Scientist: The target is acylphosphatase from Bifidobacterium: MEKVTAVRTMKQEIEERRAEESDAQMASQSGLFRMRATVSGMVQGVGFRYFTVIAAQRLNITGWVRNMRDGNVQLEAQGSQQALFAMYERLSVGPRWSRVEHVATECIPVRHGEHEFRVLRDE

The starting minibinder is: DEEEEEYLIRMAAFNALMLAGEAISTGKITDADEAIELFKKEFSSTVGDKDSDIYKEAEKEAAKKLKKFIKKRKKKQ

Colleague: Every structure and binding change we discuss is a computational prediction, not an experimental observation.

Scientist: If I introduce F69I, does predicted binding go down?

Colleague: Yes, it drops sharply. Phe69, in the binder's third helix, rests against the target's Phe85, Tyr88 and Glu89. With isoleucine, no reliable bound structure emerges. A short, branched side chain probably cannot cover that partly aromatic patch as a flat ring does.

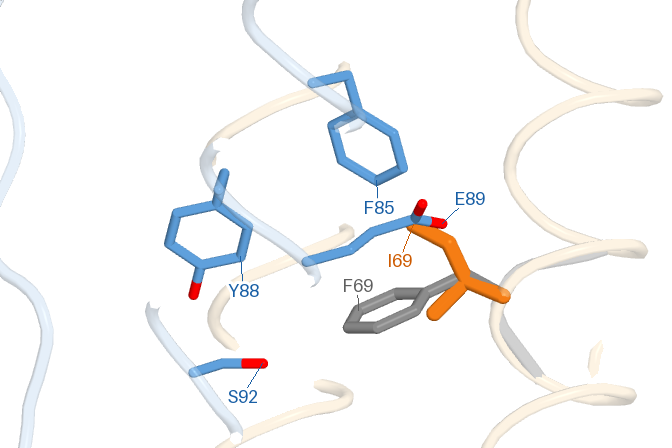
F69I laid onto the earlier pose near target Phe85, Tyr88, Glu89 and Ser92, with the old side chain gray, the new one orange and target residues blue. These views use one predicted model apiece and draw its polar contacts as dashes; some don't hold up in repeat predictions, and the text doesn't count them.

Scientist: Is the F69M variant expected to bind the target worse?

Colleague: Yes, worse. Of the ring's three target partners, methionine keeps only Phe85, and the binder's Lys72 loses its salt bridge to the target's Glu89. A flexible hydrophobic chain seems to be only a partial substitute.

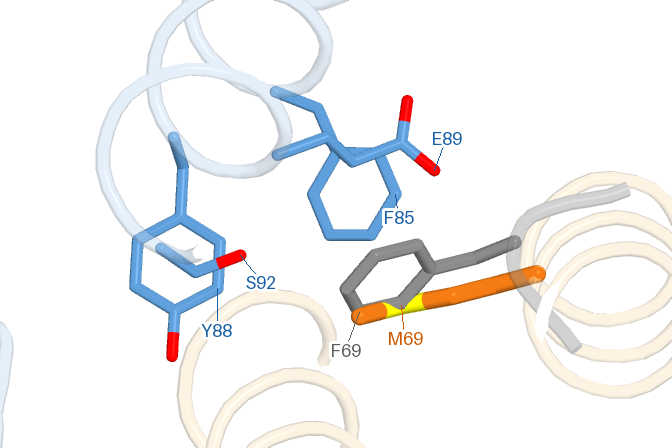
F69M beside target Phe85, Tyr88, Glu89 and Ser92.

Scientist: What happens to binding in the F69L variant?

Colleague: It likely falls a long way, and the binder has no dependable placement. Leucine is hydrophobic too, so this position appears to need phenylalanine's shape as well as its greasiness. The starting sequence remains the working design.

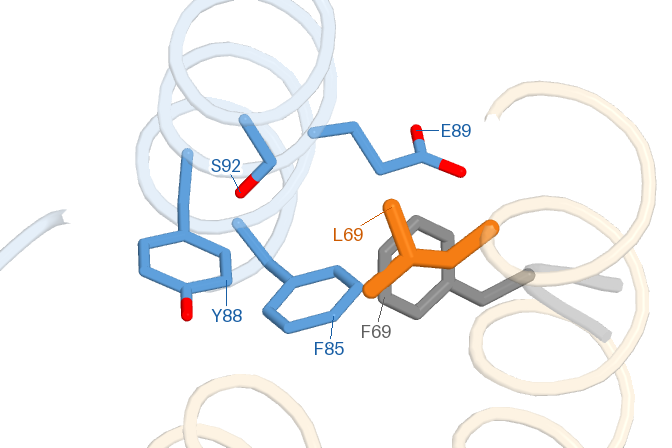
F69L beside target Phe85, Tyr88, Glu89 and Ser92.

Scientist: Is E3A+A62F predicted to be a better binder than the working design?

Colleague: Yes, much better, and it becomes the working design. Binder position 3, in the first helix, has no lasting target contact as either residue. In the third helix, Ala62 had none either, but Phe62 reaches the target's Gln81. The binder also gains hydrogen bonds from Arg10 to target Gln81 and from Arg73 to target Ser92. The added ring plausibly extends the interface, though neither mutation is tested alone.

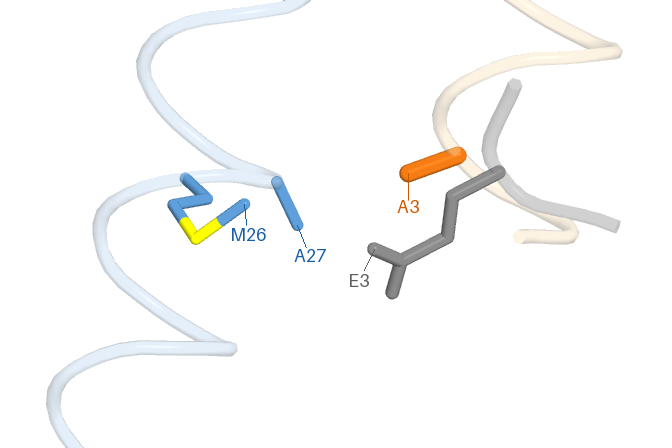
E3A near target Met26 and Ala27.

Scientist: Describe the predicted binding consequence of D53Q.

Colleague: Decline, and a steep one, with no trustworthy complex. The binder's Asp53 makes no steady contact with the target, so contacts don't explain this. Aspartate often stabilizes the start of a helix, and it might do that for the third helix here.

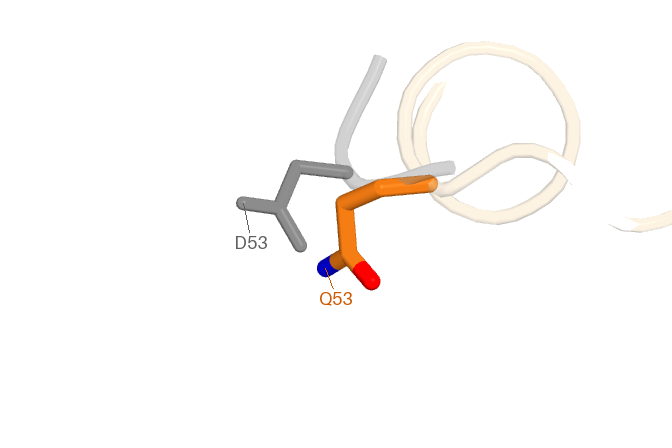
D53Q, with no target residue close enough to be drawn.

Scientist: If I introduce E22M+F69Q, does modelled binding go down?

Colleague: Yes, it drops. Glu22, in the binder's first helix, lies against the target's His102 and hydrogen-bonds to it, with a backbone hydrogen bond to Tyr88 as well. The variant docks differently: Met22 meets target Phe33, while Gln69 touches target Glu106 and hydrogen-bonds to the backbone of Cys107. Losing a polar partner and an aromatic anchor together may remove what specified the original arrangement.

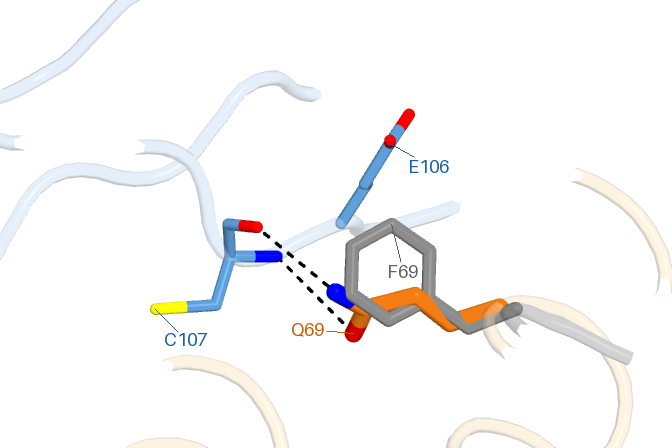
F69Q near target Glu106 and Cys107, with the old binder laid onto the new pose.

Scientist: Is the E22H variant expected to bind worse?

Colleague: Yes, far worse, and where the binder sits becomes uncertain. Histidine can form hydrogen bonds, but it lacks glutamate's negative charge and flexible reach, which probably suit the target's His102.

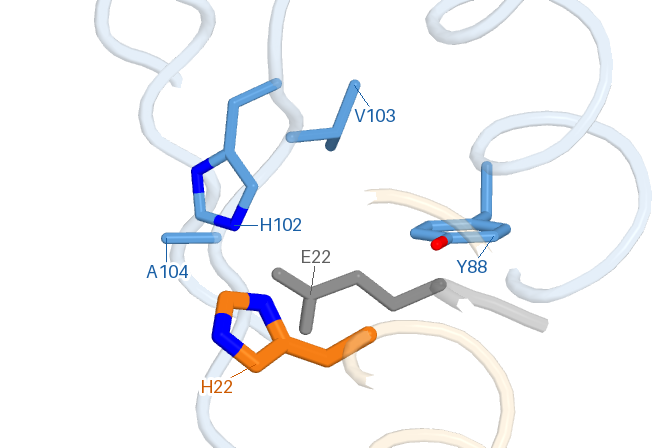
E22H beside target Tyr88, His102, Val103 and Ala104.

Scientist: What happens to binding in the A3E+L17A variant?

Colleague: It likely goes down a great deal, and the binder adopts another pose. Binder position 3 returns to glutamate, still without a steady contact. Leu17, in the binder's first helix, leans on the target's Phe85, and alanine loses that contact. I suspect the missing hydrophobic bulk, but the two effects aren't separated.

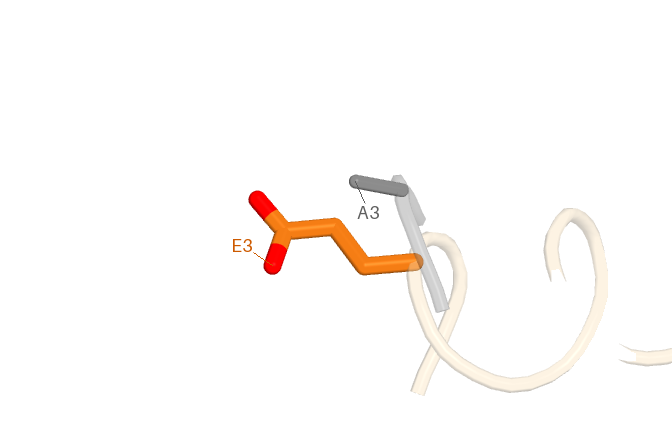
A3E, with the old binder laid onto the new pose and no target residue close enough to be drawn.

Scientist: Does M18V+E22S come out as a better binder than the working design?

Colleague: No, it's predicted to be much poorer, with no convincing docking. Met18, in the binder's first helix, spans the target's Phe85, Tyr88 and Thr105, while Glu22 engages His102. Both replacements are shorter and may fall short of those partners. Valine is also less comfortable in a helix.

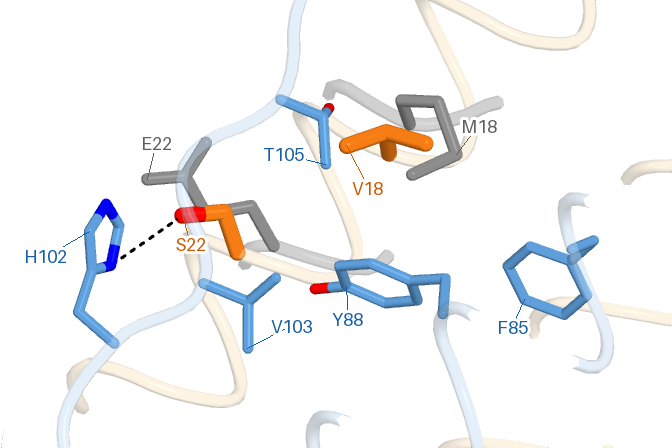
M18V+E22S beside target Phe85, Tyr88, His102, Val103 and Thr105.

Scientist: Sum up the predicted effect of F14M+F69Y on binding.

Colleague: A large decline, without a reliable complex. Phe14, in the binder's first helix, nestles among the target's Gln81, Leu84, Phe85 and Cys107, and methionine may fill that space poorly. Tyr69 keeps the ring used against target Phe85, Tyr88 and Glu89, but adds a hydroxyl that needs room and a partner. Either change could be responsible.

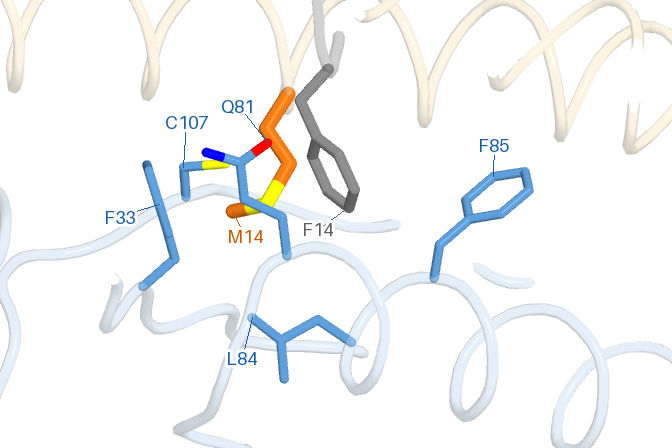
F14M beside target Phe33, Gln81, Leu84, Phe85 and Cys107.

Scientist: If I introduce L17I+K76Y, does predicted binding go down?

Colleague: Yes, heavily, and no clear binding position remains. In the working design, Leu17 touches the target's Phe85, and Lys76, at the end of the third helix, touches the target's Val93. Isoleucine branches closer to the backbone, and tyrosine replaces a flexible charged chain with a bulky ring. Either might fit badly.

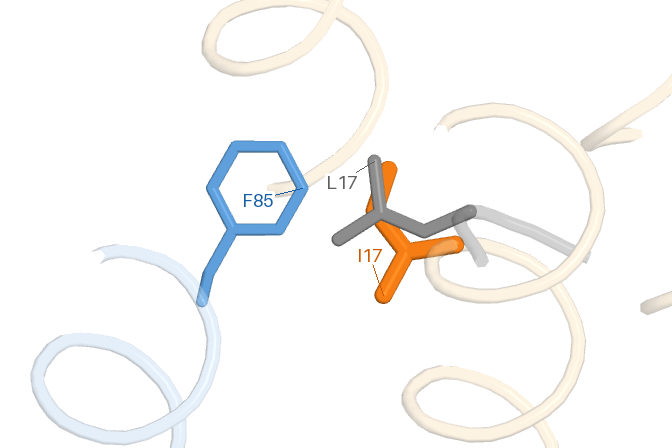
L17I beside target Phe85.

Scientist: Is the K65L variant expected to bind the target worse?

Colleague: No, better, and it joins E3A+A62F in the working design. Lys65, in the binder's third helix, lies against the target's Gln82 and Phe85, and leucine keeps both contacts. Lysine was probably contributing through its hydrocarbon stem, and leucine offers similar packing without a charge beside the ring. Elsewhere, binder Ser25 gains packing against target Tyr88, while binder Arg73 loses its hydrogen bond to target Ser92.

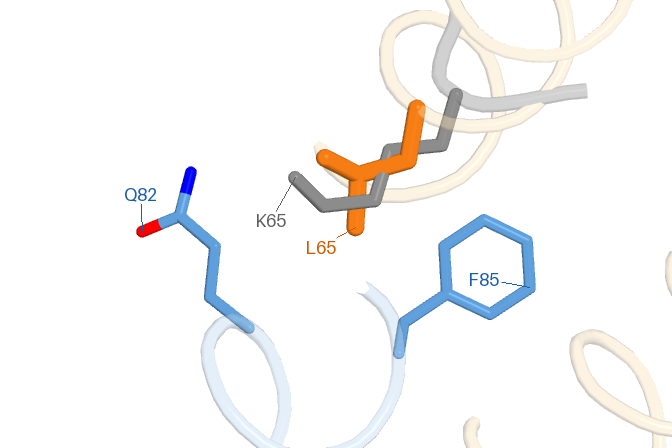
K65L beside target Gln82 and Phe85.

Scientist: What happens to binding in the K72R variant?

Colleague: It likely stays put. At this position in the binder's third helix, arginine makes the same salt bridge to the target's Glu89 as lysine. Either positive side chain seems to serve, and the working design keeps Lys72.

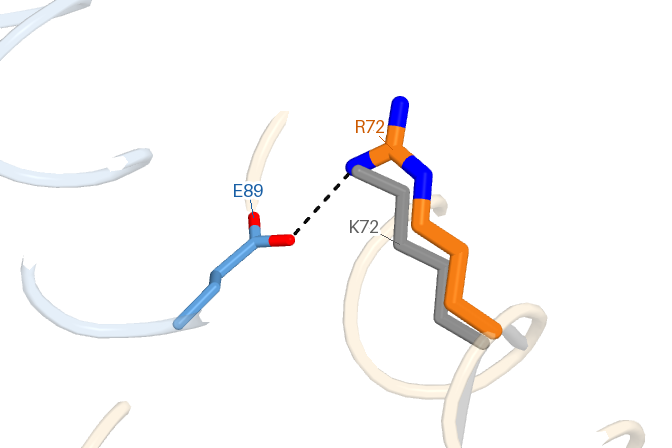
K72R beside target Glu89.

Scientist: Is G21A+F69I predicted to bind better than the working design?

Colleague: No, far more poorly, with no settled pose. Gly21, in the binder's first helix, makes a backbone hydrogen bond to the target's Tyr88, and a methyl group might crowd that close approach. But F69I, which removes the ring beside target Phe85 and Tyr88, was already very damaging alone, so this says little about alanine.

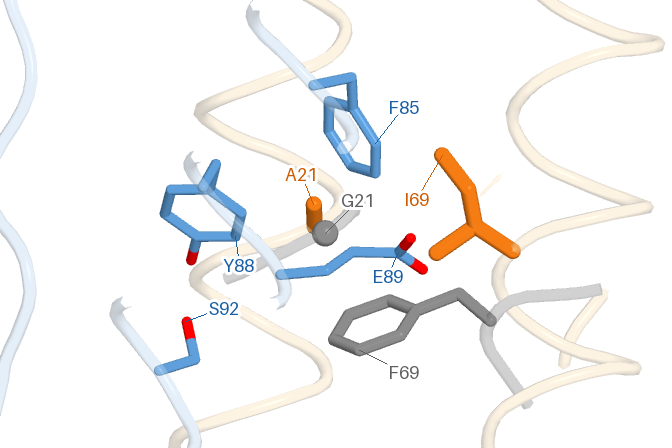
G21A+F69I near target Phe85, Tyr88, Glu89 and Ser92.

Scientist: Give me the predicted binding consequence of D1S+S25V.

Colleague: Decline. The binder's first residue has no steady target contact either way. Ser25, in its first helix, both touches and hydrogen-bonds to the target's Tyr88. Valine touches Tyr88 and Ser92 but cannot make that side-chain bond. Further along, the target's Phe33 trades binder Tyr7 and Met11 for Phe14 and Phe62, and target Gln81 loses its backbone hydrogen bond with binder Arg10 while gaining a hydrogen bond from Glu61. The lost hydroxyl is a plausible cause, though it isn't isolated.

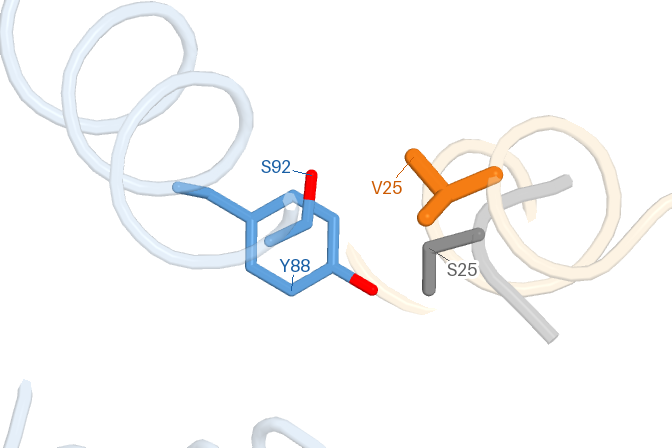
S25V beside target Tyr88 and Ser92.

Scientist: If I introduce E22H+S25V, does modelled binding go down?

Colleague: Yes, steeply. The binder's His22 gives up glutamate's hydrogen bond to target His102 and instead bonds to and rests on Tyr88. Val25 again touches target Tyr88 and Ser92 without serine's hydrogen bond. Binder Phe14 picks up target Met35, but Leu65 loses target Phe85 and Phe69 loses target Tyr88. The new contacts apparently don't make up for loosening the third helix.

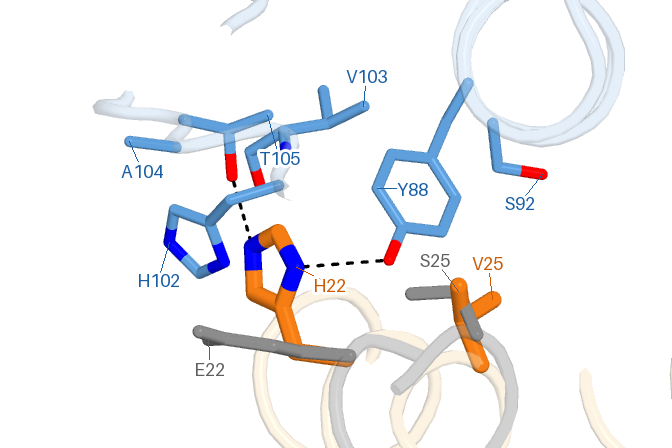
E22H+S25V beside target Tyr88, Ser92, His102, Val103, Ala104 and Thr105.

Scientist: Is the E22H+F69I variant expected to bind worse?

Colleague: Yes, far worse. The binder's His22 again turns from target His102 to Tyr88, and Ile69 retains only target Phe85. The binder shifts, with the same exchange of partners around target Phe33 and Gln81 as in D1S+S25V. Each mutation was very unfavorable alone in an earlier design, and combining them brings no rescue.

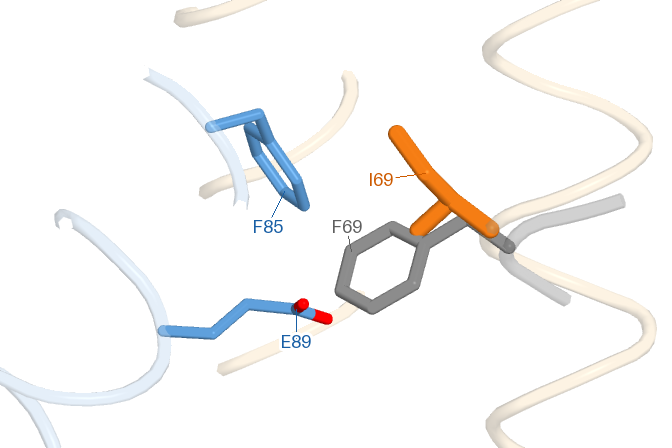
F69I near target Phe85 and Glu89, with the old binder laid onto the new pose.

Scientist: Which design is best overall?

Colleague: The one carrying E3A+A62F+K65L, which has a confidently modelled interface and is predicted to bind far better than the start. Its sequence is: DEAEEEYLIRMAAFNALMLAGEAISTGKITDADEAIELFKKEFSSTVGDKDSDIYKEAEKEFAKLLKKFIKKRKKKQ

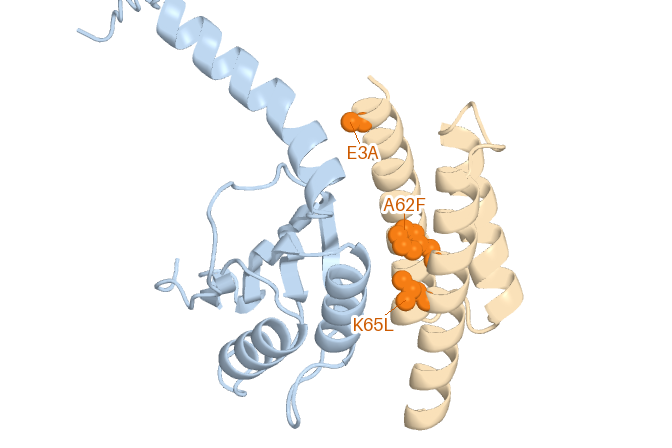
The whole final complex, with the target pale blue, the binder pale orange and side chains that differ from the start as orange spheres.

Scientist: So what does this target want from a binder?

Colleague: The predictions favor hydrophobic cover around the target's Phe85 and Tyr88, supplied by binder Leu17, Met18, Leu65 and Phe69. Position 69 does best with phenylalanine, and 65 prefers leucine to lysine. Next to these, binder Phe14 sits against target Gln81, Leu84 and Cys107, and Phe62 adds a ring at Gln81. Binder Tyr7, Arg10 and Met11 cover target Phe33, though their alternatives are unexplored.

Around that core, the predictions favor matched polar partners: binder Glu22 for target His102, Ser25 and the Gly21 backbone for target Tyr88, and lysine or arginine at 72 for target Glu89. They argue against aliphatic replacements at binder position 69, histidine at 22 and glutamine for Asp53, even though that residue lies off the interface. Shrinking or reshaping binder residues 14, 17 and 18, or removing the hydroxyl at 25, also looks risky, although that evidence comes only from paired mutations.